# Designing a minibinder against phosphoribosylanthranilate isomerase

This site on N-(5'-phosphoribosyl)anthranilate isomerase poses a problem of mixed chemistry. It consists mostly of loops, where small hydrophobic side chains lie among histidines, charged groups and exposed backbone. A binder has to cover the greasy parts without stranding the polar ones.

Target sequence: MRPLVKICGNYHQEDVASVSATDVDYMGFVFVASKRQVTIGQVKSWLDAPGMNQKIVALFVNESISVIKEVYNALPVEVIQCHGTESIEYIKELRAELDCEIWKVIHADDQALAVMSSFEGLVDGYVVDCKVSGQWGGTGQSFNWDLIPSFLEEGKRQSVKVLIAGGVAPQNIDKLVSYQPDGIDISSGVETNGHKDQNKIEYIIERVSHLANNNERVSR

Starting binder, 94 residues: SDEEEEERREFFDELNELLREFVKELKEEGVDLDDPEEARAAKEELKERIRAIKKKYPGFANFNFRSLVLGIIFVDDPELYTDEEKAEIPKILQ

Every structure and binding outcome here is predicted by computation, and none is measured. Each round mutates the working design, the best binder so far, and is judged against it.

## 1. Binder Phe12

Problem: Phe12, in helix 1, packs against target Ala33, Ser34 and Lys35. Would you expect tyrosine in its place to destabilise the complex?

Solution: Yes, the predicted destabilisation is large, and the binder can no longer be placed reliably. The ring probably fits this loop too closely to accept a hydroxyl. Phe12 stays.

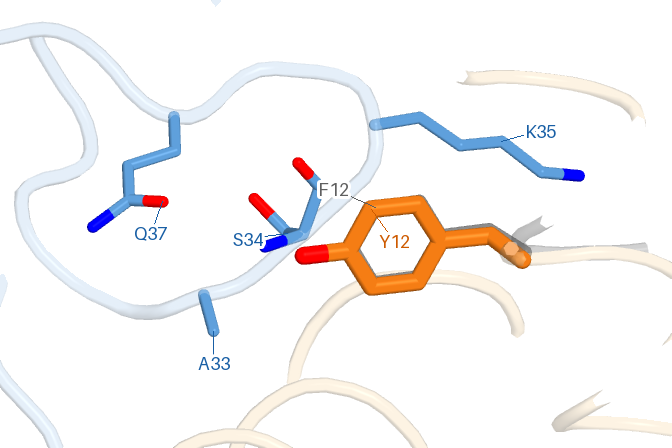
Tyrosine in place of Phe12 near target Ala33, Ser34 and Lys35, with the old side chain gray, the new one orange and target residues blue. Dashes in these pictures mark polar contacts in a single prediction; only those that persist from model to model count as bonds in the text.

## 2. Binder Glu5 and Leu68

Problem: Glu5, in helix 1, hydrogen-bonds to target Tyr11 and His195, while Leu68, in helix 3, grazes target Ala33. How do tyrosine in place of Glu5 and tryptophan in place of Leu68 alter recognition?

Solution: Predicted recognition worsens, and the binding position becomes uncertain. The lost carboxylate or the added bulk could be responsible. Neither mutation is kept.

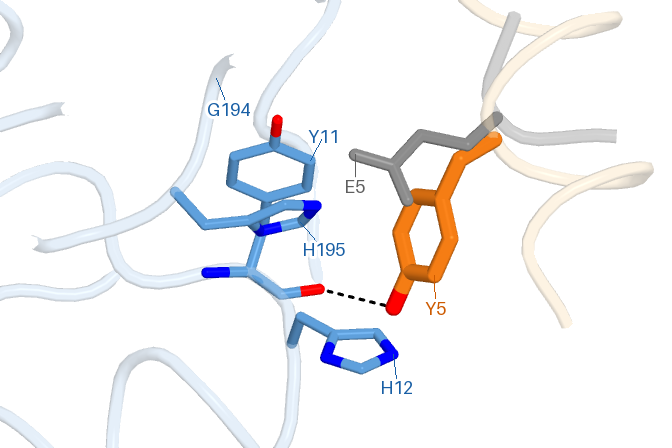
Tyrosine in place of Glu5 near target Tyr11, His12 and His195.

## 3. Binder Leu70

Problem: Leu70, in helix 3, rests against target Val61. Does isoleucine in its place improve affinity?

Solution: No, predicted affinity drops. Isoleucine still meets Val61, but contacts shift elsewhere: the salt bridge to target Lys35 passes from binder Asp77 to Asp76, for example. Branching near the backbone may suit this helix less well, though the contacts give no clear cause. Leu70 stays.

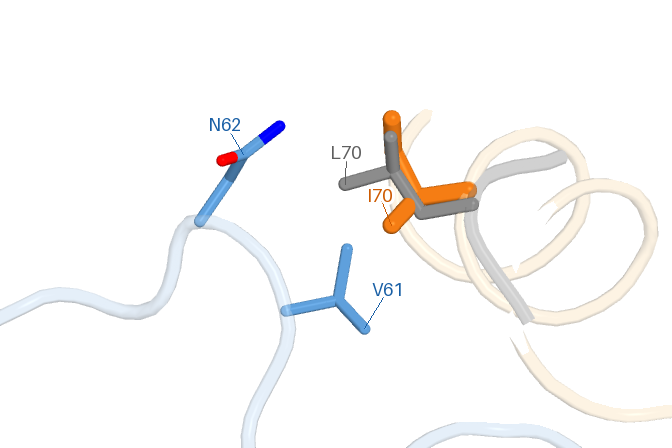
Isoleucine in place of Leu70 near target Val61 and Asn62.

## 4. Binder Phe74

Problem: Phe74, in helix 3, packs against target Val61, His83, Gly84 and His107, and its backbone hydrogen-bonds to His83. Would you expect serine in its place to destabilise the complex?

Solution: Yes, the complex is likely destabilised. Serine keeps the backbone bond and the Val61 contact but loses the other packing, presumably leaving empty the space the ring filled. Phe74 stays.

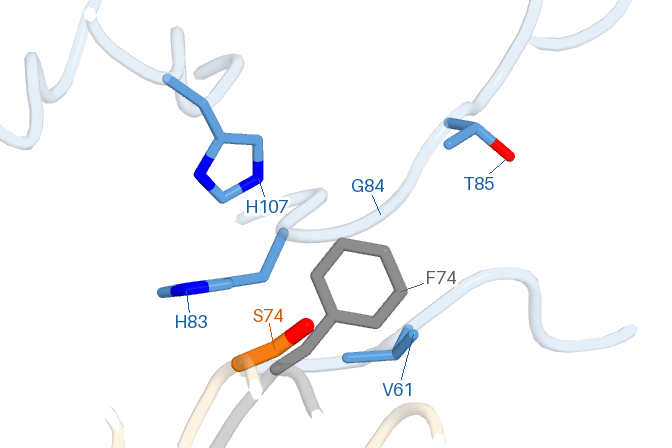
Serine in place of Phe74 near target Val61, His83, Gly84 and His107.

## 5. Binder Glu5 and Phe63

Problem: Glu5 bonds to target Tyr11 and His195, and Phe63, in a binder loop, lies against target Ala33. How do aspartate in place of Glu5 and leucine in place of Phe63 alter recognition?

Solution: Predicted recognition improves greatly. Asp5 hydrogen-bonds to target His12, Leu63 only brushes target Gln37, and binder Leu68 now packs against Ala33. The shorter acid and smaller hydrophobe may let the helices settle better, but their contributions cannot be separated. Both enter the working design.

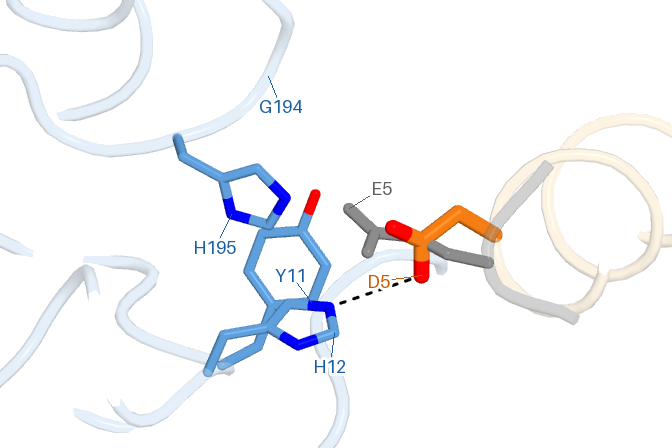
Aspartate in place of Glu5 near target Tyr11, His12 and His195.

## 6. Binder Leu70

Problem: Leu70 covers target Val61. Does arginine in its place improve affinity?

Solution: No, predicted affinity drops sharply. Arginine reaches target Val61 and Asn62, but binder Arg66 loses its hydrogen bond to the Asn62 backbone, and binder Leu68 leaves target Ala33. A long, charged side chain probably suits this hydrophobic spot poorly and may disturb nearby Arg66. Leu70 stays.

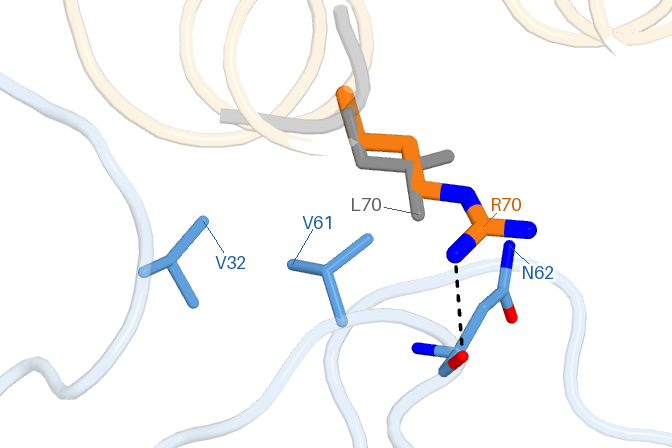
Arginine in place of Leu70 near target Val32, Val61 and Asn62.

## 7. Binder Pro78

Problem: Pro78, in helix 3, has no lasting contact with the target. Would you expect serine in its place to destabilise the complex?

Solution: No, the complex is likely stabilised. Ser78 only grazes target Asp129, which hardly explains the gain. Removing proline's rigid ring may let the backbone relax. Ser78 joins the working design.

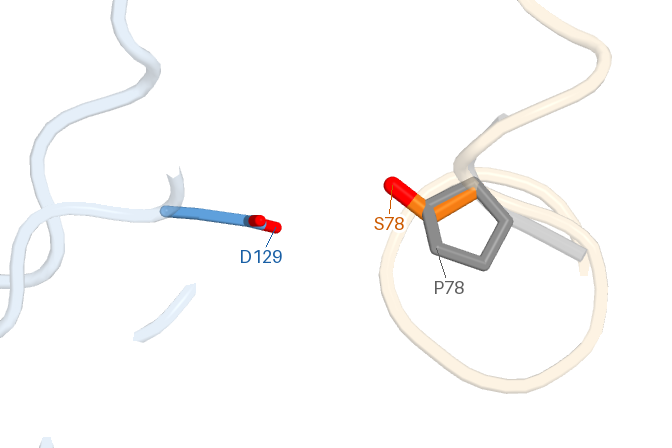
Serine in place of Pro78 near target Asp129.

## 8. Binder Glu79

Problem: Glu79, in helix 3, packs and forms a salt bridge with target Lys131, and its backbone hydrogen-bonds to target Ser133. How does glutamine in its place alter recognition?

Solution: Predicted recognition worsens. Gln79 makes only glancing contact with target Lys131 and Trp136. Since the side chains are similar in size, the lost negative charge is the likely cause. Glu79 stays.

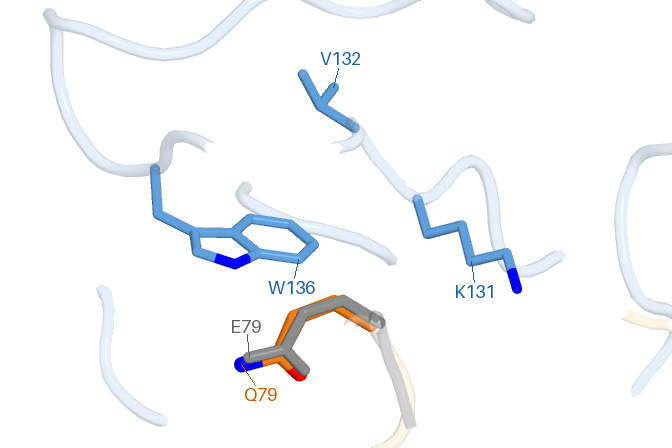
Glutamine in place of Glu79 near target Lys131, Val132 and Trp136.

## 9. Binder Phe74

Problem: Phe74 now packs against target Val61, Gly84 and Thr85, keeping its backbone bond to target His83. Does lysine in its place improve affinity?

Solution: No, predicted affinity falls steeply, and no dependable binding arrangement emerges. Lysine lacks the ring's broad face and would probably bury a charge without a partner. Phe74 stays.

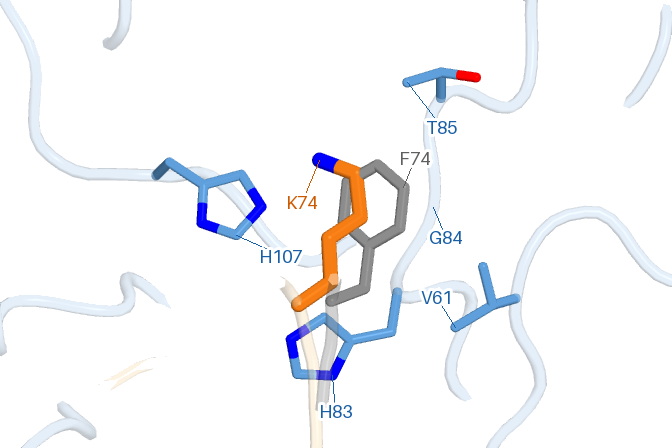
Lysine in place of Phe74 near target Val61, His83, Gly84 and Thr85.

## 10. Binder Ser67 and Lys86

Problem: Ser67, in helix 3, hydrogen-bonds to the backbone of target Ala33, while Lys86, in helix 4, skims target Thr85 and His107. Would you expect alanine in place of Ser67 and phenylalanine in place of Lys86 to destabilise the complex?

Solution: Yes, the predicted loss is large. Ala67 cannot make serine's bond, and Phe86 finds no steady partner. Binder Asp5, Arg8 and Arg66 also lose hydrogen bonds to the target. The missing hydroxyl may loosen the interface, but either mutation could be responsible. Both are discarded.

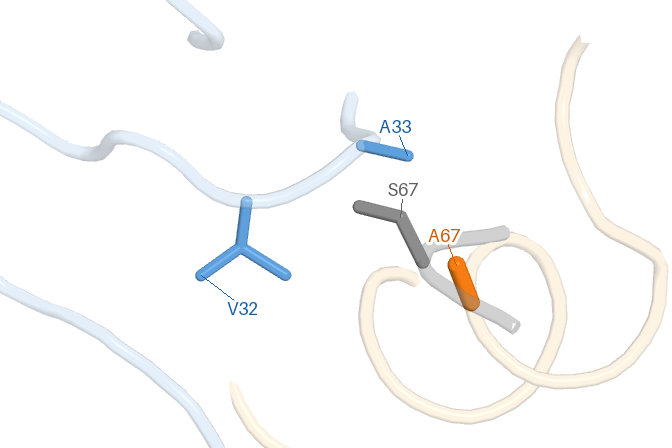
Alanine in place of Ser67 near target Val32 and Ala33.

## 11. Binder Phe12 and Asp76

Problem: Phe12 lies along target Ala33 to Lys35. Asp76, in helix 3, packs against target Ser34 and Lys35 and bonds to the Lys35 backbone. How do tryptophan in place of Phe12 and threonine in place of Asp76 alter recognition?

Solution: Predicted recognition worsens severely, leaving the binder's position in doubt. Crowding by tryptophan would agree with round 1, but losing the acid beside Lys35 may also matter. Neither is kept.

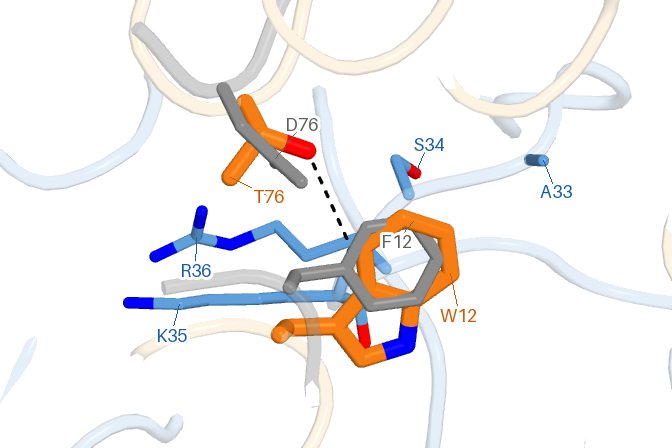
Tryptophan in place of Phe12 and threonine in place of Asp76 near target Ala33, Ser34, Lys35 and Arg36.

## 12. Binder Ser67 and Asp83

Problem: Ser67 bonds to the backbone of target Ala33, and Asp83, in helix 4, sits against the like-charged target Asp109. Do aspartate in place of Ser67 and asparagine in place of Asp83 improve affinity?

Solution: No, predicted affinity is about steady. Asn83 hydrogen-bonds to Asp109 and the backbone of target His107 and Ala108. Asp67, however, loses the Ala33 bond and lies near negatively charged target Glu63. A gain and a loss may cancel. The pair is not adopted.

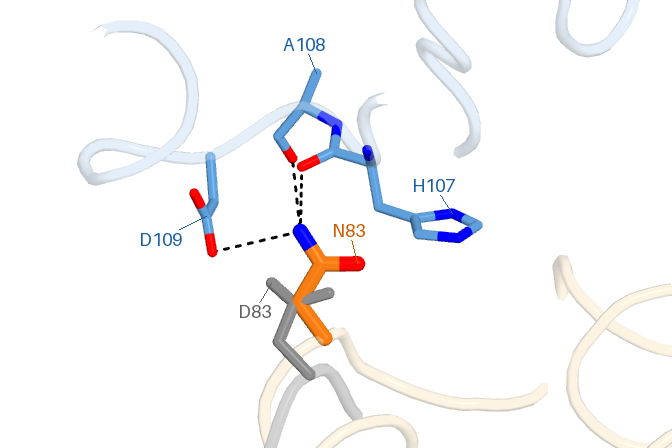
Asparagine in place of Asp83 near target His107, Ala108 and Asp109.

## 13. Binder Ile72

Problem: Ile72, in helix 3, makes no consistent contact with the target. Would you expect valine in its place to destabilise the complex?

Solution: No, complex stability likely stays about the same. Valine does not engage the target either, so trimming this side chain probably matters little. Ile72 stays.

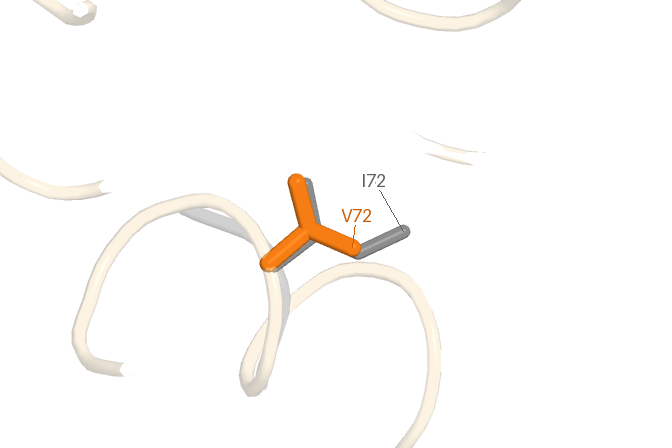
Valine in place of Ile72, with no target residue close enough to draw.

## 14. Binder Gly71 and Phe74

Problem: Gly71, in helix 3, lightly touches target Val32 and Ala33, while Phe74 covers target Val61, Gly84 and Thr85. How do phenylalanine in place of Gly71 and serine in place of Phe74 alter recognition?

Solution: Predicted recognition is far worse, with no trustworthy placement of the binder. Ser74 was already unfavorable alone, and a ring at position 71 probably collides with the target. Both are discarded.

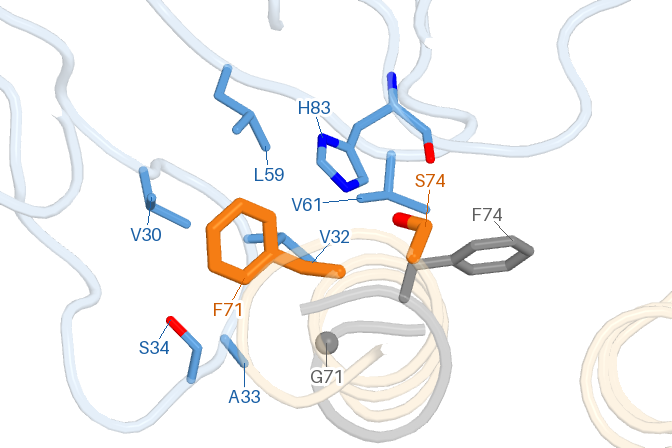
Phenylalanine in place of Gly71 and serine in place of Phe74, laid onto the earlier design's pose near target Val30, Val32, Ala33, Val61 and His83.

## 15. Binder Gly71

Problem: Gly71 just reaches target Val32 and Ala33. Does methionine in its place improve affinity?

Solution: No, predicted affinity drops sharply. Met71 packs against target Val30, Ala33, Ser34 and Val61, but the binder shifts, and its Arg66 and Ser67 lose their bonds to the target backbone. Glycine apparently allows a close approach that is worth more than the added packing. Gly71 stays.

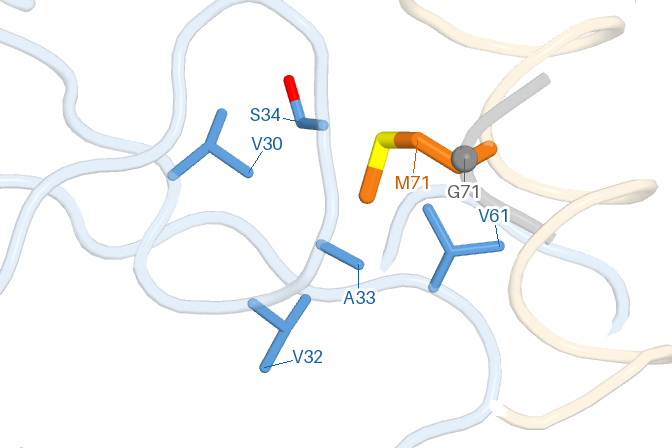
Methionine in place of Gly71 near target Val30, Ala33, Ser34 and Val61.

## 16. Binder Arg9

Problem: Arg9, in helix 1, leans on target Lys35. Would you expect tryptophan in its place to destabilise the complex?

Solution: No, predicted stability hardly changes. Trp9 packs against target Lys35 and Arg36, and binder Arg8 gains a bond to the Lys35 backbone, without clear benefit. The position seems to tolerate quite different large side chains. Arg9 stays.

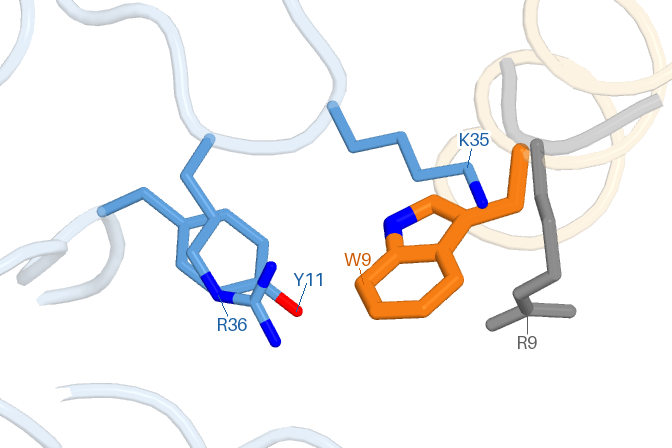
Tryptophan in place of Arg9 near target Tyr11, Lys35 and Arg36.

## 17. Binder Phe12

Problem: Phe12 spans target Ala33, Ser34 and Lys35. How does isoleucine in its place alter recognition?

Solution: Predicted recognition worsens greatly. Ile12 makes no lasting target contact, binder Asp13 loses its salt bridge to Lys35, and binder Asp5 lets go of target His12. Hydrophobicity alone seems insufficient: the phenyl ring's size and flat shape probably seat helix 1. Phe12 stays.

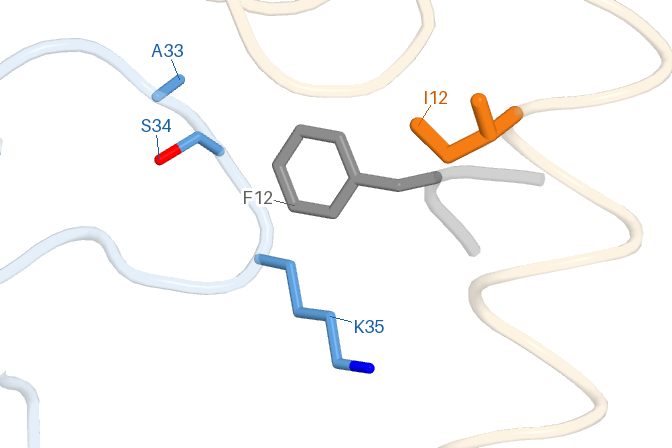
Isoleucine in place of Phe12 near target Ala33, Ser34 and Lys35.

## 18. Binder Asp83

Problem: Asp83 presses against target Asp109, acid against acid. Does asparagine in its place, on its own, improve affinity?

Solution: Yes, predicted affinity improves. Asn83 hydrogen-bonds to Asp109 and the backbone of target His107, probably turning repulsion into attraction with little change of shape. This suggests that Asp67 masked the benefit in round 12. Asn83 is kept.

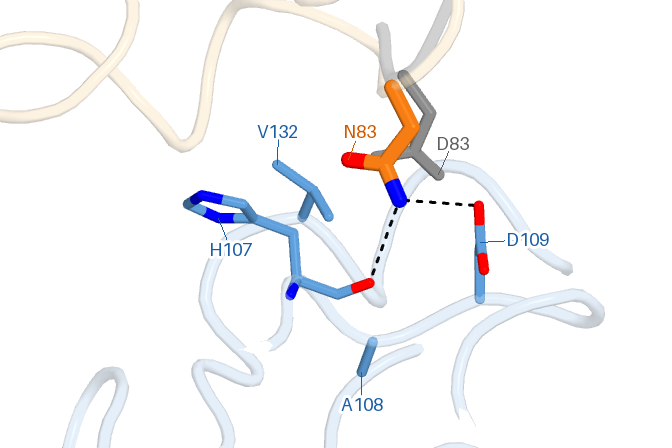
Asparagine in place of Asp83 near target His107, Ala108 and Asp109.

## What this target wants from a binder

The best design carries Asp5, Leu63, Ser78 and Asn83. Its interface is modelled with confidence, and it is predicted to bind far better than the starting binder.

Final sequence: SDEEDEERREFFDELNELLREFVKELKEEGVDLDDPEEARAAKEELKERIRAIKKKYPGFANLNFRSLVLGIIFVDDSELYTNEEKAEIPKILQ

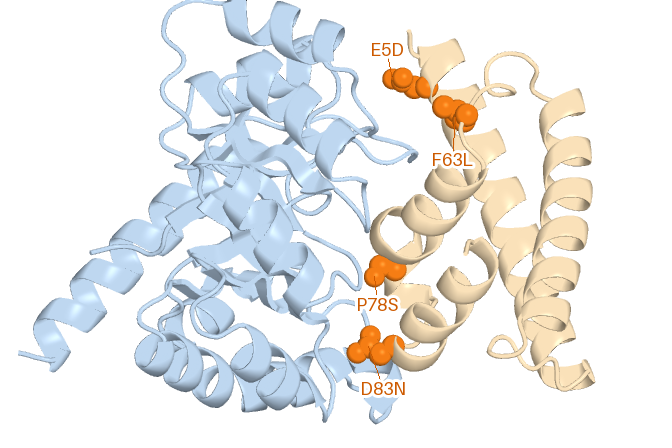
The final complex, with the target pale blue, the binder pale orange and side chains that differ from the start as orange spheres.

The predictions favor closely fitted hydrophobic anchors on the binder: Phe12 along target Ala33 to Lys35, Leu70 on target Val61, and Phe74 between target Val61 and His107. Every replacement tried at these positions fares worse. Glycine at binder position 71 appears to leave the clearance they need.

Around these anchors, the predictions favor matched polar groups. Binder Arg8, Arg66, Ser67 and Asp76 bond to exposed target backbone, and binder Asp13 pairs with target Lys35. Binder position 79 prefers an acid near target Lys131, although the final model shows only packing there, and position 83 prefers a neutral amide beside target Asp109. Serine beats proline at position 78, while Asp5 and Leu63 are supported only as a pair.

The changes to avoid are reshaping the ring at binder position 12, adding bulk at 71, putting positive charge at 70 or 74, and setting an acid against a target acid. Extra contacts are not predicted to help when they displace the binder from its backbone hydrogen bonds.